# Fitting a nanobody to a helical surface of a Maricaulis addiction module component

The surface this nanobody covers is mostly helical and rich in acidic side chains, with several leucines, an arginine and a histidine among them. It belongs to an addiction module component from Maricaulis, and the sequence may represent just one domain. All structures and outcomes here are computed, with effects on binding inferred from models of the complex and never measured.

Target sequence: MTKVDFEKALLDPAGTFDEPEDVVRNDALSREQKKEILERWQHDAEELVVASGEGMPGGGETQLRKVGKALDAV

Starting nanobody: QVQLVESGGGLVQAGGSLTLSCVASGRTSIILEMGWFRQAPGKEREFVAAIRRYPPSTNYADSVKGRFTISRDDAKNTVYLQMNSLKPEETAVYYCAADTRRYLPLSGETADYWGQGTQVTVSS

Predicted starting complex, target first:
Amino acid sequence: MTKVDFEKALLDPAGTFDEPEDVVRNDALSREQKKEILERWQHDAEELVVASGEGMPGGGETQLRKVGKALDAV
Amino acid sequence: QVQLVESGGGLVQAGGSLTLSCVASGRTSIILEMGWFRQAPGKEREFVAAIRRYPPSTNYADSVKGRFTISRDDAKNTVYLQMNSLKPEETAVYYCAADTRRYLPLSGETADYWGQGTQVTVSS
Repeated sequence: MTKVDFEKALLDPAGTFDEPEDVVRNDALSREQKKEILERWQHDAEELVVASGEGMPGGGETQLRKVGKALDAV
Repeated sequence: QVQLVESGGGLVQAGGSLTLSCVASGRTSIILEMGWFRQAPGKEREFVAAIRRYPPSTNYADSVKGRFTISRDDAKNTVYLQMNSLKPEETAVYYCAADTRRYLPLSGETADYWGQGTQVTVSS
């Protein structure tokens, strides 16, 4: 995996991967890289749930659950 | 676990220029926005300028547009504030601030990290 791919993934996880589990399954990422991406994603999802809970596309609580499950699998 | 250290403050005559720097260290990968606030004696701290990593953008207070420029060097984890055509009323302590939030803009009420400040004094 190139530096550009990891930097983009870290700066914009939801725009780089379809689902949090796709981060876990990516063999080009190290365990620490997966953790950083998923922690960024979790931070973003938490912020969004707090900011607009009722208006979130795809359900913010579902995204938090998926990120949490992915973090446990890393 | 982010530390911000400002430098470049000092004394300058009205109409002069000064460049402030803010170096971030520690867990800098979580920072999405950095910027500058200033506080004059007896006044509330006010927003000056900010630069966002993603999506890339800059924002300025109306009072400084056209005279101040914020820029960023990712390799050095450093943000610069170029201040031109300085006025005496811009005498203040200038603070660097950083935020990790994606969906909310940098705010003096919600910024996650702050520097200790650097004094800028503009004499007439």

Residues are numbered sequentially along each chain, without an antibody numbering scheme. Every mutation is in the binder, and each variant is compared with the reference, the best design up to that point.

## Ile30Leu

Ile30, in CDR1, hydrogen bonds through its backbone to the target's Arg40. Does moving the branch in its side chain matter?

The modelled interface improves, and this variant becomes the reference. Leu30 keeps the bond and also packs against the target's Arg40 and His43, probably because branching farther from the backbone gives it a better reach.

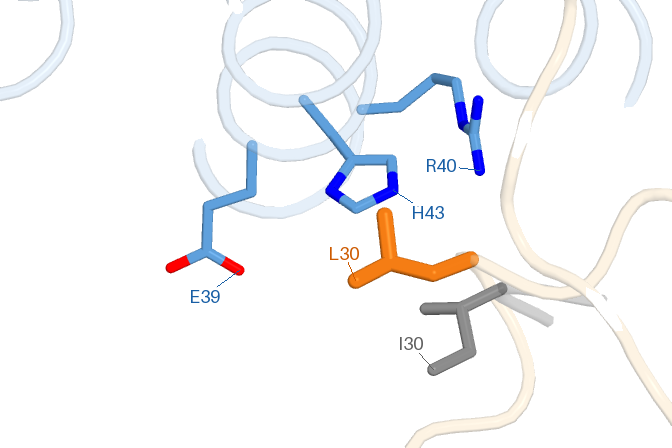
Ile30Leu beside the target's Glu39, Arg40 and His43, with the old side chain in gray, the new one in orange and target residues in blue. Throughout, dashed lines are the polar contacts of just the one model drawn; a bond that most other predictions lack is treated as absent in the text.

## Thr100Lys

In CDR3, Thr100 makes a backbone hydrogen bond to the target's Arg40, and both packs against and hydrogen bonds to its His43. What happens with a long, positive lysine?

Predicted affinity is about the same, so threonine stays. Lysine loses the bond to His43 but retains the other contacts, suggesting that this bond is dispensable.

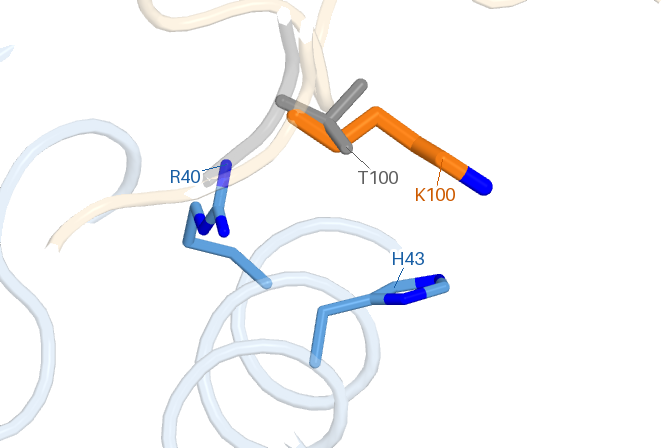
Thr100Lys with the target's Arg40 and His43.

## Leu30Gln

Leu30 lies against the target's Arg40 and His43. How does polar glutamine compare?

The modelled interface holds level, and leucine remains. Gln30 keeps the backbone bond and packing with Arg40, trading contact with His43 for another hydrogen bond to Arg40. Reach may matter more here than hydrophobicity.

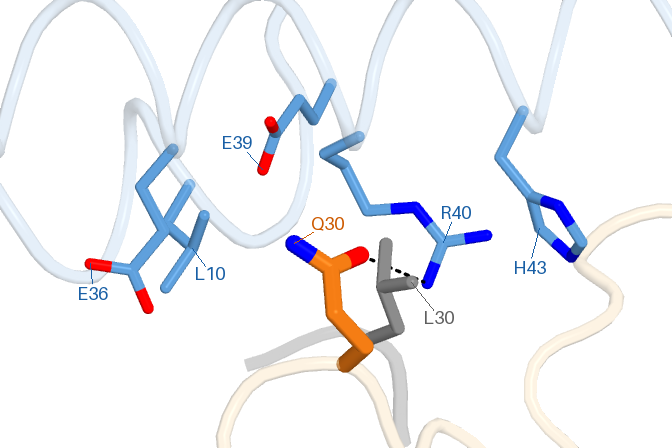
Leu30Gln near the target's Glu39, Arg40 and His43.

## Arg53Lys

Arg53, in CDR2, rests on the target's Leu11. Does exchanging one positive side chain for another register?

Predicted affinity hardly moves, and the reference stands. Lysine packs on Leu11 too, so arginine's guanidinium group seems unnecessary. The binder's Asp74 is no longer close to the like-charged target Glu7, without evident benefit.

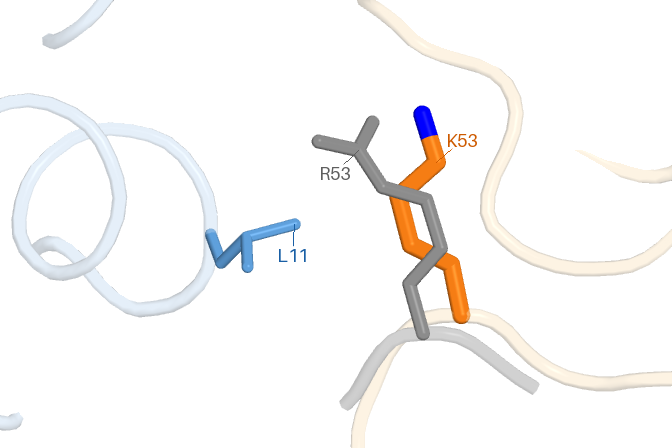
Arg53Lys next to the target's Leu11.

## Ser29His

Ser29 of CDR1 only grazes the target's Leu10 and Glu36. What would a histidine do there?

This variant is expected to be a stronger binder and takes over as the reference. His29 packs against both residues and hydrogen bonds to the target's Glu39, although the binder's Leu30 stops packing on target Arg40. The polar ring plausibly fills space that serine leaves empty.

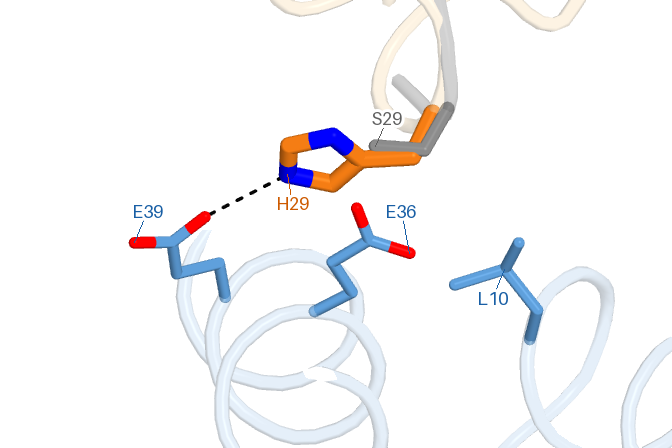
Ser29His with the target's Leu10, Glu36 and Glu39.

## Thr100Leu

Thr100 uses its hydroxyl to bond with the target's His43. How does a purely hydrocarbon side chain fare?

There is no real change in predicted affinity, and threonine is kept. Like lysine, leucine preserves the His43 packing and the backbone bond to target Arg40, which appear to be what counts.

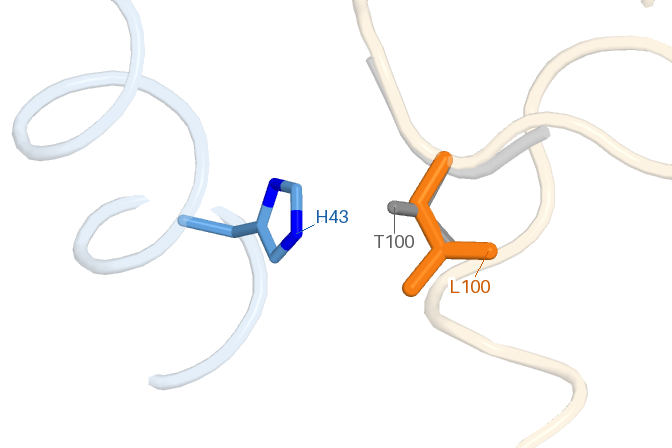
Thr100Leu against the target's His43.

## Tyr103Arg

Tyr103, in CDR3, packs on the target's Glu47 and Leu48 and bonds to Glu47 through its backbone. With so much acid nearby, what does arginine bring?

Predicted affinity decreases sharply, and the mutation is dropped. Arg103 forms a salt bridge with Glu47 but loses all of tyrosine's contacts. The binder's Arg102 also stops packing on target Asp44, and its Leu104 loses a backbone bond to Glu47. Charge pairing apparently cannot replace the ring's broad surface.

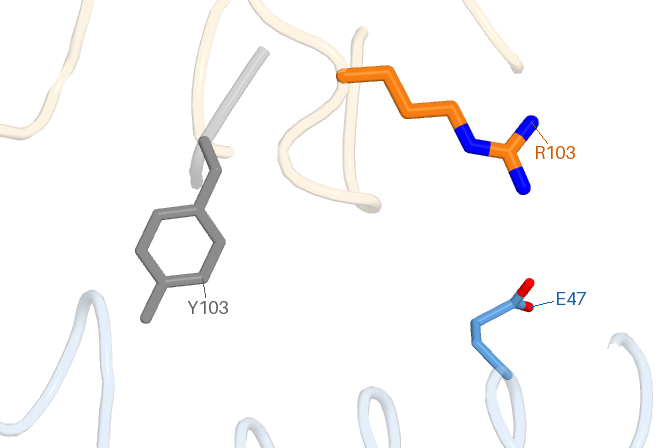
Tyr103Arg at the target's Glu47, with the old binder laid onto the new pose.

## Tyr103Gln

Can neutral glutamine stand in for the same tyrosine over the target's Glu47 and Leu48?

The modelled interface deteriorates severely, so tyrosine stays. No reliable binding pose emerges from which to read contacts, but losing the aromatic ring is a likely cause.

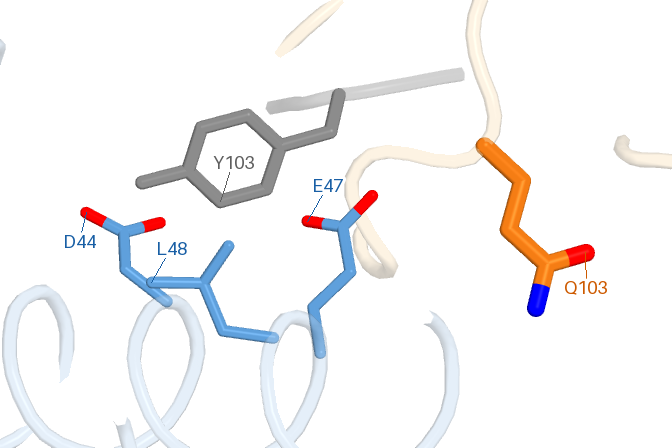
Tyr103Gln laid onto the earlier design's pose, near the target's Asp44, Glu47 and Leu48.

## Arg102Leu and Tyr103Asn

Arg102 packs on the target's Asp44 and forms a salt bridge with it, despite the like-charged target Arg40 nearby. It also hydrogen bonds to the target's Leu11 backbone and, through its own backbone, to Glu47. What if it becomes leucine while Tyr103, over Glu47 and Leu48, becomes asparagine?

The variant is expected to be a far weaker binder and is set aside. Its placement on the target is uncertain. Replacing Tyr103 could be enough to explain this, so the cost of losing Arg102 remains unknown.

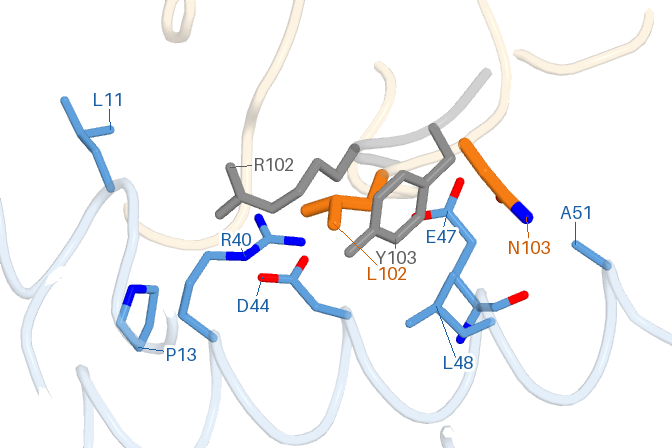
Arg102Leu and Tyr103Asn laid onto the earlier design's pose, with target residues including Leu11, Asp44, Glu47 and Leu48.

## Arg101Tyr

Arg101 of CDR3 packs against the target's Glu47. Would tyrosine serve there?

Predicted affinity decreases, and arginine is retained. Tyr101 still packs on Glu47, and neighbouring binder residues even gain contacts, so the contacts do not explain the decline. Removing positive charge beside an acidic surface may contribute.

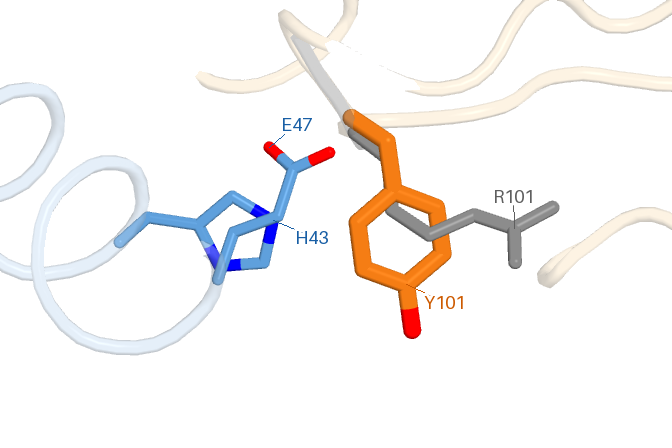
Arg101Tyr with the target's His43 and Glu47.

## Tyr103His

What if the ring covering the target's Glu47 and Leu48 is histidine's instead of tyrosine's?

The modelled interface deteriorates, though less than with arginine or glutamine, and the reference is unchanged. His103 keeps the backbone bond to Glu47 but packs on neither residue. A smaller, more polar ring seems only a partial substitute.

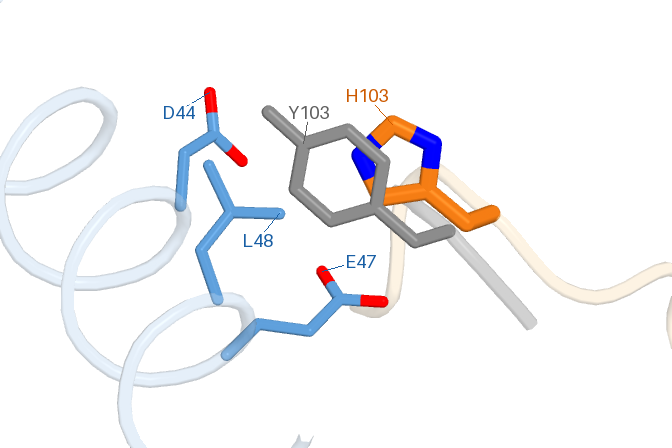
Tyr103His beside the target's Asp44, Glu47 and Leu48.

## Asp99Leu

Asp99 of CDR3 has no consistent contact with the target. Does changing it to leucine make a difference?

Predicted affinity increases, making this the new reference. Leu99 has no consistent contact either. The binder's His29 gains packing on target Glu39 and its Leu104 loses the bond to target Glu47, but the same shifts accompany Thr100Leu without benefit. Less negative charge near an acidic target, or a subtly altered loop, could be responsible.

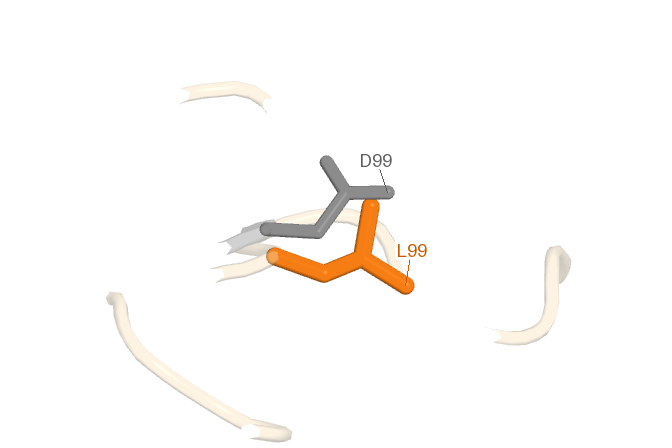
Asp99Leu, with no target residue close enough to draw.

## Pro56Ala

Pro56, in CDR2, also lacks any lasting target contact. What follows when alanine frees its backbone?

The variant is expected to bind about as well, and proline stays. Alanine makes no lasting contact either, suggesting that proline's rigidity matters little here.

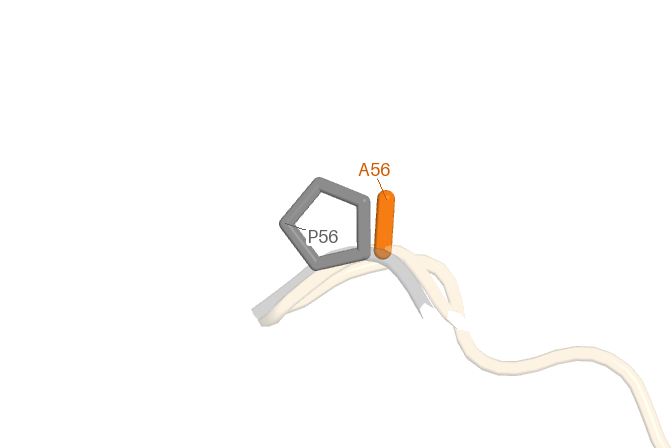
Pro56Ala, with no target residue near enough to show.

## Leu32Ile and Thr100Lys

Leu32 of CDR1 packs on the target's Arg40, while Thr100 engages both Arg40 and His43. How do isoleucine and lysine perform together?

A weaker binder is expected, and neither mutation is kept. Ile32 merely brushes the target's Leu11 and Arg40, and Lys100 again lacks the bond to His43. Because Thr100Lys alone is neutral on an earlier reference, lost packing at position 32 is the likelier cause, though Leu32Ile is not tested alone.

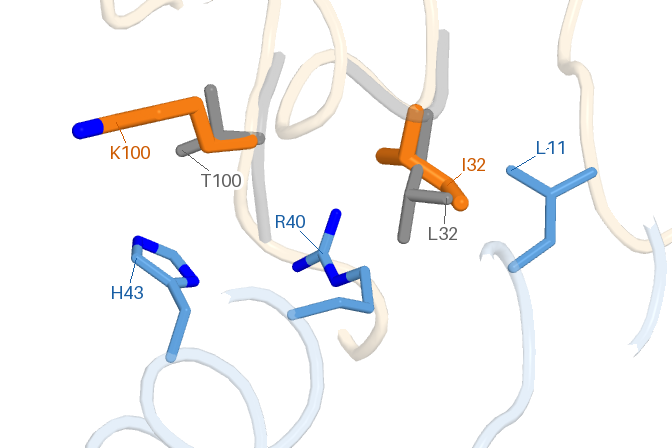
Leu32Ile and Thr100Lys with the target's Leu11, Arg40 and His43.

## Tyr54Asn and Tyr103Arg

Tyr54 of CDR2 packs on the target's Leu11 and Asp12 and hydrogen bonds to Asp12, while Tyr103 covers its Glu47 and Leu48. What comes of replacing both rings?

Predicted affinity decreases steeply, so both tyrosines remain. Asn54 retains only the Leu11 packing, and Arg103 touches Glu47 but misses Leu48. Tyr103Arg is already very costly alone, leaving the share of Tyr54Asn unclear.

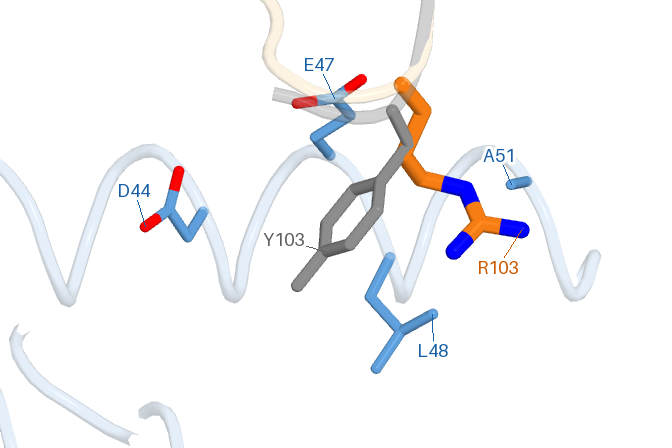
Tyr103Arg with the target's Asp44, Glu47, Leu48 and Ala51.

## Ile31Val and Arg53Phe

Ile31 of CDR1 lightly touches the target's Arg40, and Arg53 packs on its Leu11. What do a smaller valine and an aromatic phenylalanine change?

The modelled interface improves, and both mutations are carried forward. Yet Val31 only skims Arg40, Phe53 only skims Leu11, and the binder's His29 loses its packing on target Glu39. These contacts do not account for the gain, and neither mutation can be credited separately.

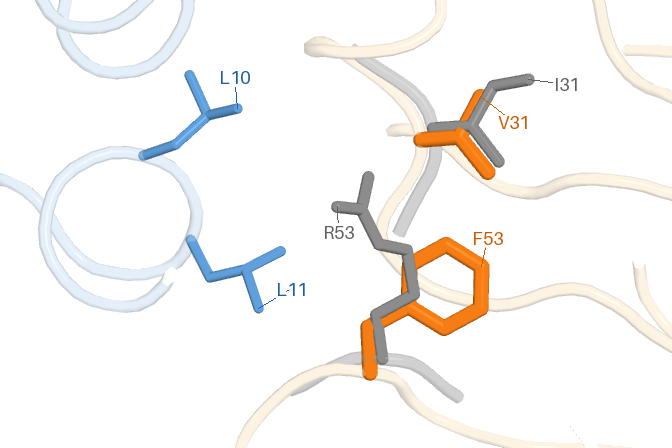
Ile31Val and Arg53Phe near the target's Leu10 and Leu11.

## What this target wants from a binder

The best design combines Ser29His, Ile30Leu, Ile31Val, Arg53Phe and Asp99Leu. It has a confidently modelled interface and is expected to be a far stronger binder than the starting nanobody.

Final nanobody: QVQLVESGGGLVQAGGSLTLSCVASGRTHLVLEMGWFRQAPGKEREFVAAIRFYPPSTNYADSVKGRFTISRDDAKNTVYLQMNSLKPEETAVYYCAALTRRYLPLSGETADYWGQGTQVTVSS

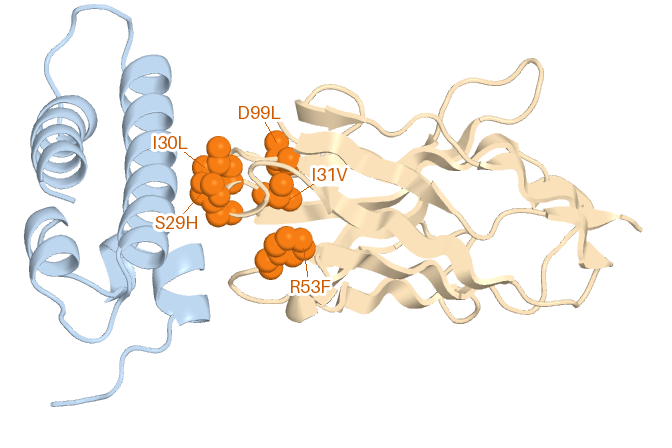
The final complex, with the target in pale blue, the binder in pale orange and side chains that differ from the start as orange spheres.

Above all, the predictions favor tyrosine at binder position 103, covering the target's Glu47 and Leu48. Beside it they favor arginine at 101, and leucine over aspartate at 99. In CDR1 they favor His29 against the target's Leu10, Glu36 and Glu39, leucine or glutamine at 30 near its Arg40, and probably Leu32. Position 100 tolerates varied side chains that preserve packing on target His43, while Val31 and Phe53 are supported only as a pair.

The final model also pairs the binder's Arg27, Arg72 and Arg102 with the target's Glu39, Glu7 and Asp44, respectively, and rests binder Tyr54 on target Lys8, Leu11 and Asp12. None of these is tested alone. The predictions argue most clearly against giving up the aromatic packing at 103 for a smaller polar side chain or a salt bridge, however inviting the acidic surface looks.